Researcher: The target is a PRD domain-containing protein from Enterococcus faecium: MTESIGLASREYGFKINLVMHTAGMIERIVLNEPLTAEKEELDETVQDPFYKMLQNVIVPLEERVNLKIPLVESYYILRLIHNQLAKV

The starting binder is a nanobody, numbered sequentially rather than by an antibody scheme: QVQLVESGGGLVQAGGSLRLSCAASGRGVEILSVGWFRQAPGKERDIVAAIRIRSGITYYADSVKGRFTISRDNAKNTVYLQMNSLKPEDTAVYYCNAVSENYPTGKHGLSWGQGTQVTVSS

Here is the predicted structure of the unmutated complex.
Amino acid sequence: MTESIGLASREYGFKINLVMHTAGMIERIVLNEPLTAEKEELDETVQDPFYKMLQNVIVPLEERVNLKIPLVESYYILRLIHNQLAKV
Amino acid sequence: QVQLVESGGGLVQAGGSLRLSCAASGRGVEILSVGWFRQAPGKERDIVAAIRIRSGITYYADSVKGRFTISRDNAKNTVYLQMNSLKPEDTAVYYCNAVSENYPTGKHGLSWGQGTQVTVSS
């Protein structure tokens, strides 16, 4: 019972964080205020085992909103996904 | 630093099976995700399957869905790729990689294994 409640809470918090990140991402792109990351971190992003899964979501989104989403956004989304699930 | 060691590759007839292993080790790190990739001669390295270690959430490339299964044994820090119904097109060097978090810094890192050859003869 307690584990089930804790698991549901972690999933809910993860979804909220993902939604908040996406809204911030759109604002950064529109205002031309990009996030930054080290070159090594960006190079590792395209090698992430879940990068392709994320691209399956990002590419349709780019088409829908007619915006290019910089690679650095994928870096932070993947980091959020990894950390959120690992820590909860 | 994380070290990854692949094993289980070899020569197999079409329709056969192999199980690959990716054993992970490293001090002061937590392995967050593991992926299996493959690279055929003259081709780019492509994702095959991935697993998130704590949750068990998986991803599969369309070309292997229903034939390959990725799994984990957290007690052994090992991730497996069960490959069934193998086809000649599956011939490649198979690599695992891992996303890790360094405990003291909280920084993520990505490490690759050296690869294991899988050859599927017709």

Where does it sit?

Modeller: It covers the target's D48, P49 and F50 loop and the helical residues nearby, including Q47, K52, M53 and the stretch from R79 to A86. All three CDRs take part, along with the binder's framework residues F37, I47 and W112. Every structure and outcome here is a computed prediction, with nothing measured experimentally.

Researcher: The first round is G35F, in CDR1. The glycine only grazes the target's P49. What happens?

Modeller: There is a large predicted loss, and the variant has no reliable placement on the target. An aromatic ring probably cannot fit where there was no side chain.

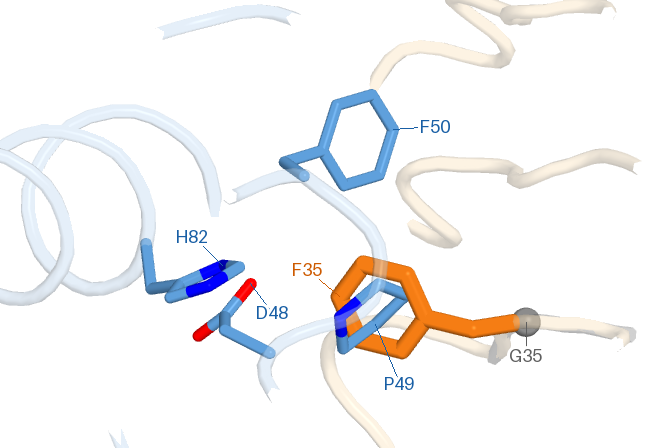
G35F overlaid on the earlier pose near D48, P49, F50 and H82, with the old residue gray, the new one orange and the target blue. Here and below, any dashes link polar atoms that lie close in one sampled model; some don't hold up in repeat predictions, and the text doesn't count them.

Researcher: What about N97Y? This CDR3 asparagine hydrogen-bonds to the backbone of the target's Q47.

Modeller: It is computed to be strongly unfavorable, leaving no dependable complex. Tyrosine is likely too large to reproduce that short-range bond.

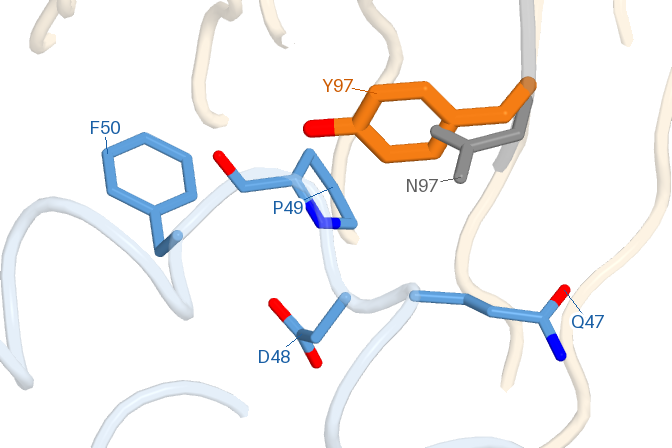
N97Y overlaid on the earlier pose, beside the target's Q47, D48, P49 and F50.

Researcher: S33, in CDR1, rests against the target's F50 and hydrogen-bonds to H82. How does S33D fare?

Modeller: It is predicted to be tolerated, without an advantage, so serine stays. Aspartate keeps both contacts and adds packing on P49 and H82, but brings its negative charge near the target's D48. The binder's H108 also loses its contacts with R79 and N83. These effects may cancel.

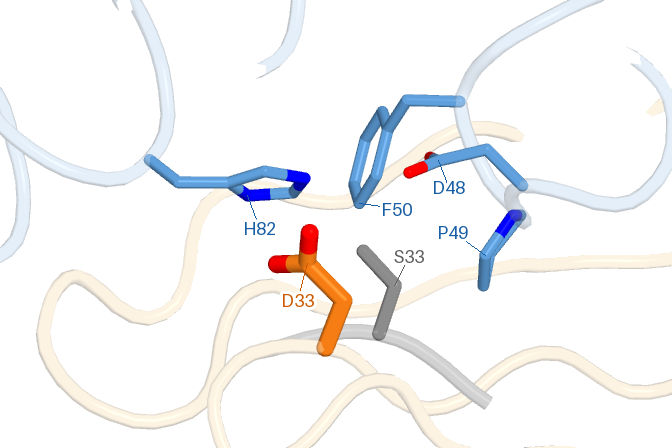
S33D among the target's D48, P49, F50 and H82.

Researcher: And N97M, replacing the asparagine that bonds to the target's Q47 backbone?

Modeller: The predicted loss is large, with no convincing pose. Methionine is flexible but cannot donate that hydrogen bond. Together with tyrosine, it suggests a need for a compact polar group.

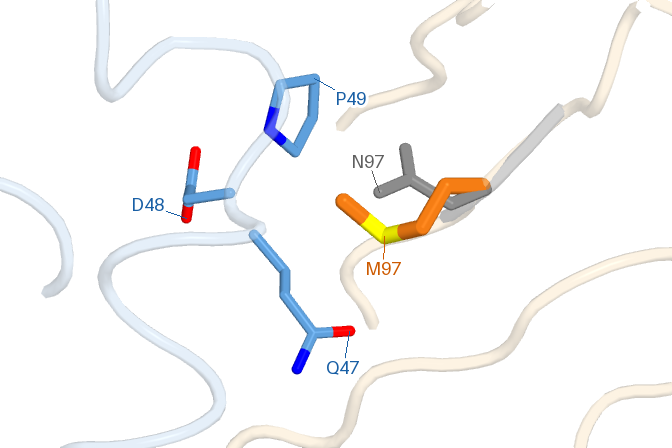
N97M overlaid on the earlier pose, near the target's Q47, D48 and P49.

Researcher: R52, in CDR2, lies against the target's F50, I81, H82 and L85, and hydrogen-bonds to the backbone of I81 and H82. What does R52G do?

Modeller: It is predicted to be severely damaging, and the binder finds no settled position. Removing the side chain probably leaves a largely hydrophobic patch uncovered.

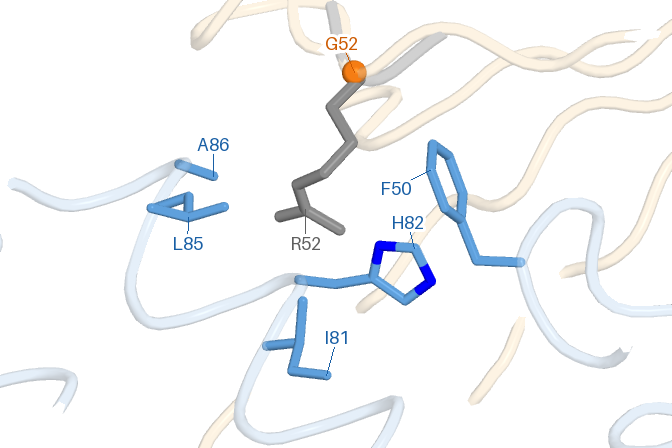
R52G overlaid on the earlier pose, facing the target's F50, I81, H82, L85 and A86.

Researcher: Take R52L with P104R. The same arginine is replaced, plus a CDR3 proline with no consistent target contact.

Modeller: The pair gives a predicted gain and becomes the best design so far. L52 packs against F50, I81 and L85 without arginine's hydrogen bonds, while R104 makes no lasting contact. The binder's Y59 gains a hydrogen bond to N56. Nonpolar filling may be what position 52 needs, though neither mutation can be credited alone.

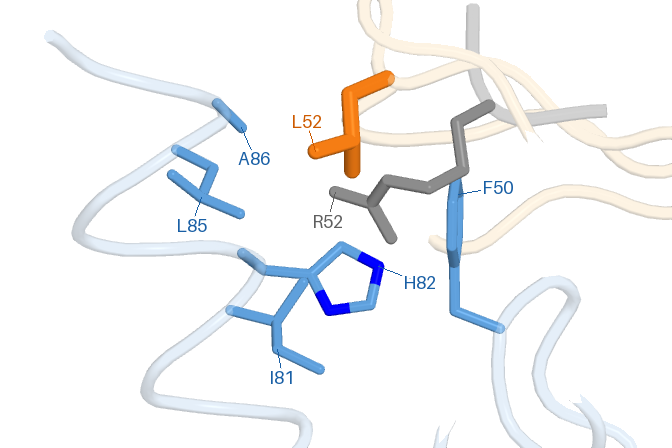
R52L with the target's F50, I81, H82, L85 and A86.

Researcher: Building on that, what about V99Q? The valine, in CDR3, touches the target's P49 and H82.

Modeller: That is computed to be highly unfavorable, and no trustworthy pose emerges. A longer, polar side chain probably sits poorly against those two rings.

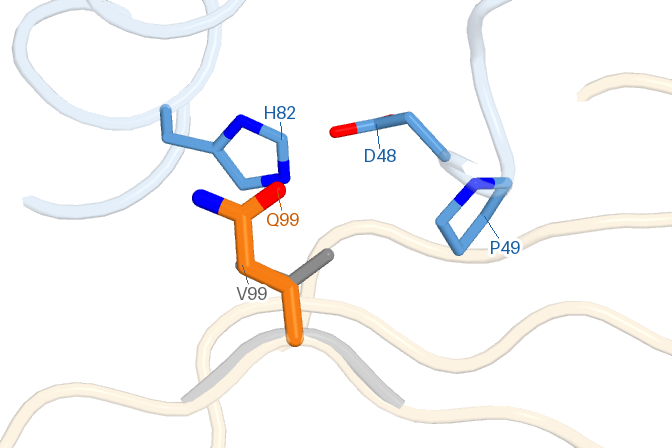
V99Q overlaid on the earlier pose, near the target's D48, P49 and H82.

Researcher: In the best design so far, S55 in CDR2 hydrogen-bonds to the backbone of the target's L85. What comes of S55A?

Modeller: It is predicted to be advantageous and is carried forward. Alanine gives up the bond and only brushes L85 and A86, so the contacts do not explain the gain. Perhaps a bond at this edge barely repays the cost of taking water away from the hydroxyl.

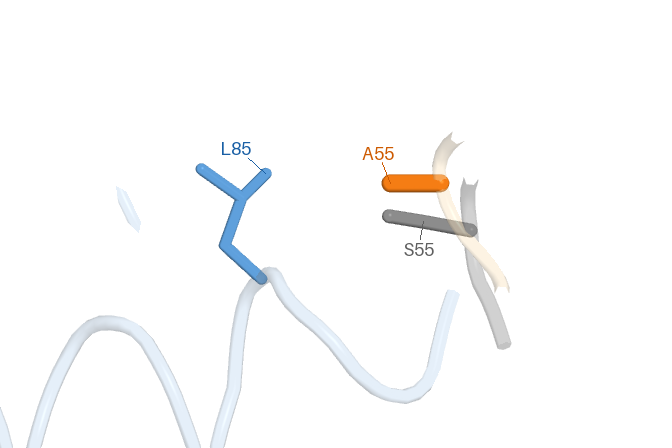
S55A next to the target's L85.

Researcher: How about S33E, at the serine that meets the target's F50 and bonds to H82?

Modeller: A large predicted loss follows. Glutamate keeps those contacts and reaches P49, but lies near the like-charged D48. The binder's V99 loses P49 and H82, and H108 loses its bond to N83. Since aspartate is tolerated with the same charge, the extra length probably disturbs the neighboring CDR3.

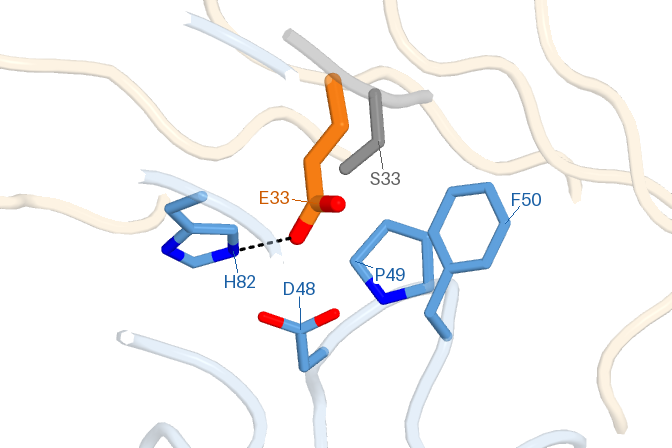
S33E among the target's D48, P49, F50 and H82.

Researcher: R54, in CDR2, now leans on the target's K87. What does R54K change?

Modeller: The prediction is essentially level, and arginine is retained. Lysine rests on A86 instead. Either long, positive side chain seems able to lie along this end of the helix.

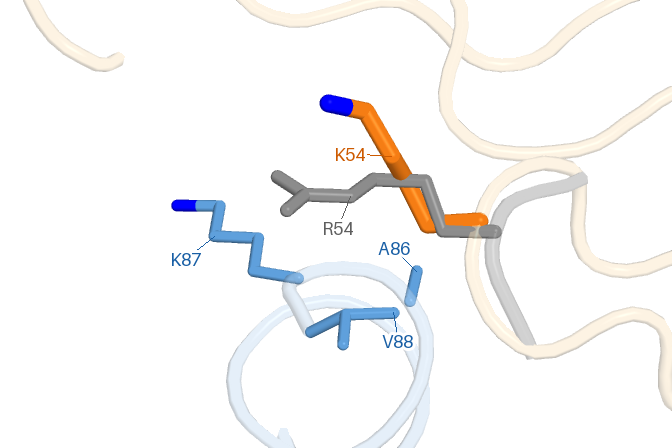
R54K beside the target's A86, K87 and V88.

Researcher: Consider L32F with A55P. L32, in CDR1, contacts the target's H82, and A55 lightly touches L85 and A86.

Modeller: The pair is computed to be neutral and is not kept. F32 covers H82 and A86, and P55 packs against L85. Meanwhile the binder's H108 gains contact with R79 but loses its bond to N83, which may offset the added packing.

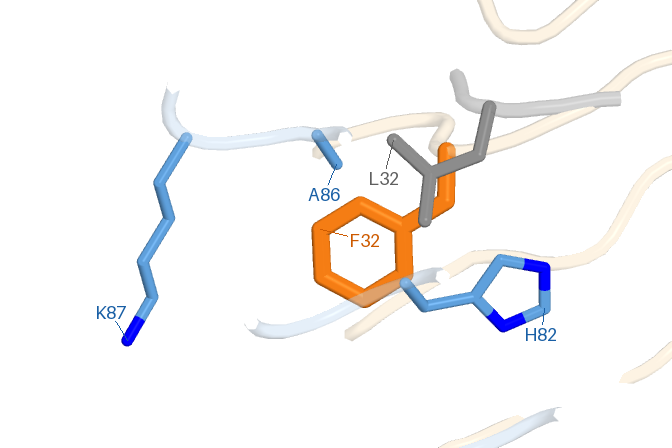
L32F with the target's H82, A86 and K87.

Researcher: What about H108Q with G109R, both in CDR3? The histidine hydrogen-bonds to the target's N83, and the glycine has no regular contact.

Modeller: They are predicted to be tolerated, leaving the best design so far unchanged. Glutamine preserves the N83 bond, R109 just reaches E44, and the binder's L32 picks up A86. The amide can apparently stand in for histidine, while arginine forms no salt bridge.

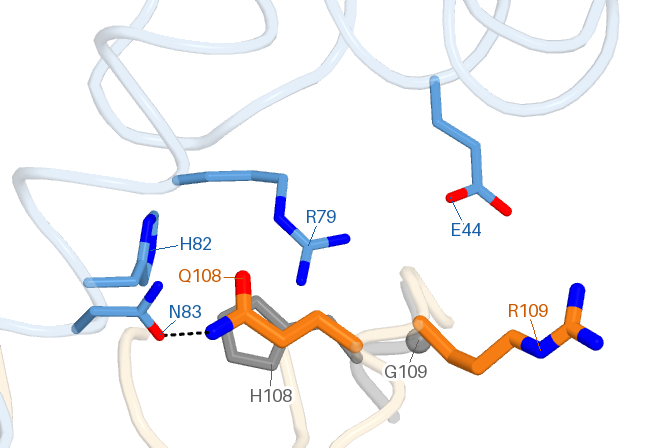
H108Q and G109R near the target's E44, R79, H82 and N83.

Researcher: S33R puts a positive charge in place of the serine touching the target's F50 and H82. What is the result?

Modeller: It is predicted to be very damaging, with no credible complex. Arginine could in principle pair with D48, but long side chains of either charge fare badly here, which points to limited space.

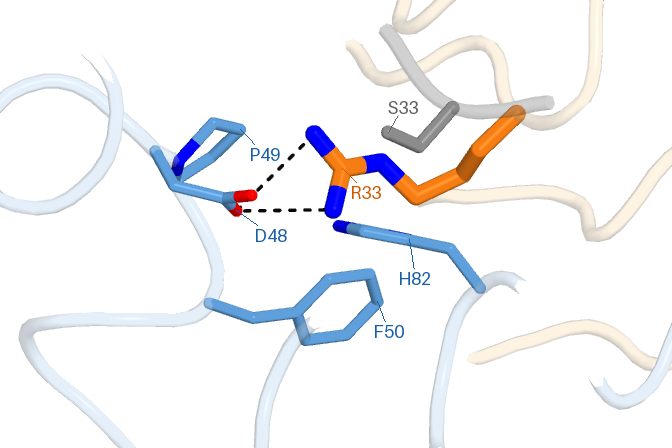
S33R among the target's D48, P49, F50 and H82.

Researcher: And T58S with N97Y? T58, in CDR2, skims the target's F50, while N97 bonds to the Q47 backbone and now also touches P49.

Modeller: Together they bring a large predicted loss and no reliable pose. N97Y does the same alone in an earlier design, so it is the likely cause, and little can be said about T58S.

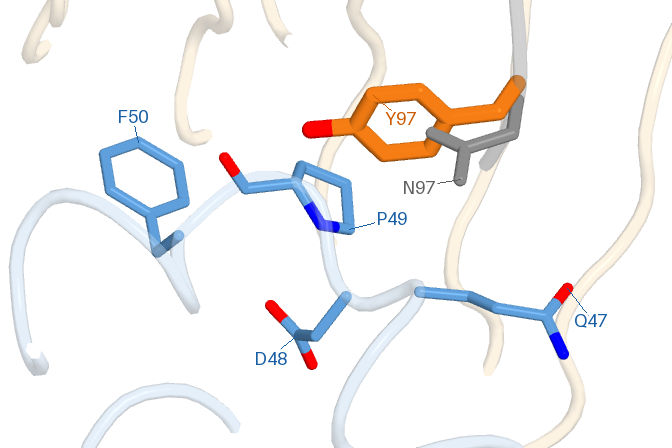
N97Y overlaid on the earlier pose, with the target's Q47, D48, P49 and F50.

Researcher: G35A adds one methyl group to the glycine just touching the target's P49. How does it do?

Modeller: It is computed to be sharply unfavorable, and the binder's placement becomes uncertain. As with phenylalanine, there may be no room beside P49, or the binder's backbone may need glycine here.

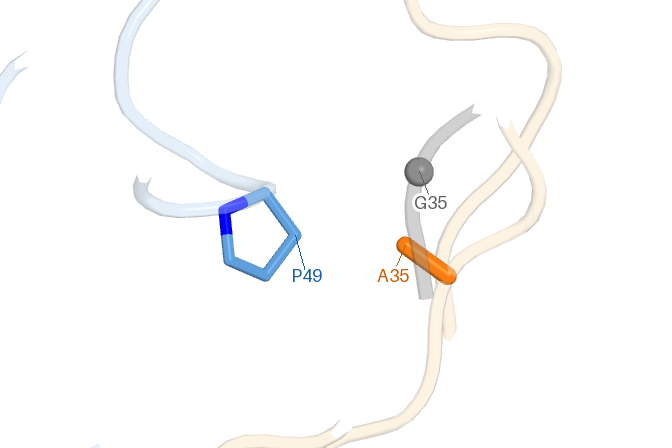
G35A overlaid on the earlier pose, next to the target's P49.

Researcher: I53, in CDR2, has no persistent contact with the target. What about I53P?

Modeller: This yields a predicted gain and becomes the best design so far. Proline makes no steady contact either, but the binder's S33 now packs against P49, and R54 hydrogen-bonds to the K87 backbone. Proline restricts backbone rotation, so it may hold the loop in a shape that suits the target.

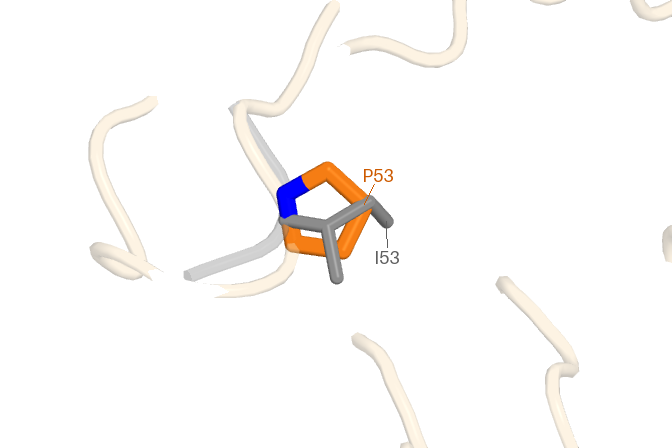
I53P, with no target residue close enough to be drawn.

Researcher: Take L32W with Y59R. L32 now touches the target's H82, A86 and K87. Y59, in CDR2, lies over F50, K52 and M53 and bonds to N56.

Modeller: The combination is predicted to be heavily damaging, with no dependable pose. Tryptophan may crowd the helix, or arginine may forfeit the aromatic packing while bringing positive charge near K52. The two effects cannot be separated.

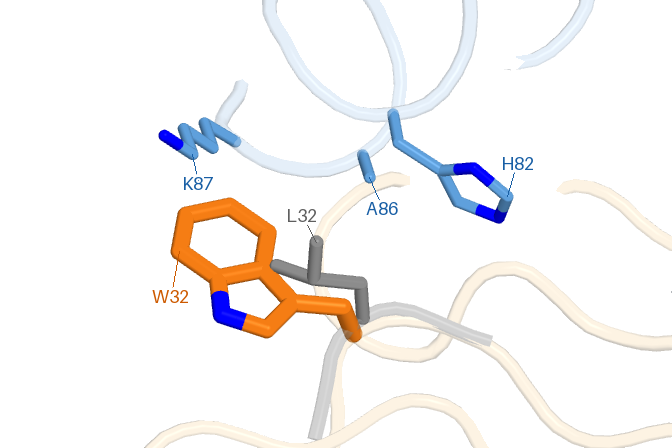
L32W overlaid on the earlier pose, near the target's H82, A86 and K87.

Researcher: Which design comes out best overall?

Modeller: The one carrying R52L, I53P, S55A and P104R. It shows a large predicted gain over the start and has a confidently modelled interface, which includes a salt bridge from the binder's E101 to the target's K87.

Its sequence is: QVQLVESGGGLVQAGGSLRLSCAASGRGVEILSVGWFRQAPGKERDIVAAILPRAGITYYADSVKGRFTISRDNAKNTVYLQMNSLKPEDTAVYYCNAVSENYRTGKHGLSWGQGTQVTVSS

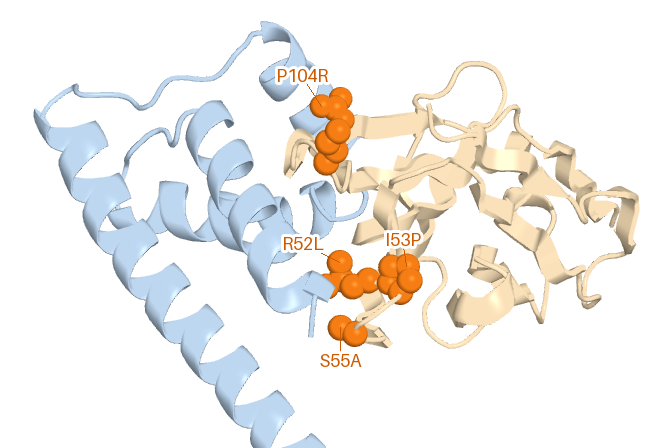
The final complex, with the target pale blue, the binder pale orange and the side chains that differ from the start as orange spheres.

Researcher: What does this target want from a binder?

Modeller: The predictions favor a close fit around the target's P49, F50 and H82. On the binder, that means glycine at 35, a short hydrogen-bonding side chain at 33, compact nonpolar valine at 99, and asparagine at 97 to bond with the Q47 backbone. The binder's F37, I47 and A50 cover P49, and L110 and W112 meet Q47, though these five are untested.

The target's F50, I81 and L85 appear to want hydrophobic bulk from binder position 52, which leucine supplies. The favored CDR2 also has proline at 53, alanine at 55, and Y59 spanning F50 to N56. There seems to be more freedom at the edges, with arginine or lysine at 54 and, judging from paired mutations, leucine or phenylalanine at 32 and histidine or glutamine at 108.

The predictions argue against adding a side chain at binder position 35, lengthening 33 to glutamate or arginine, putting larger nonpolar or aromatic residues at 97, placing glutamine at 99, emptying 52, or combining tryptophan at 32 with arginine at 59.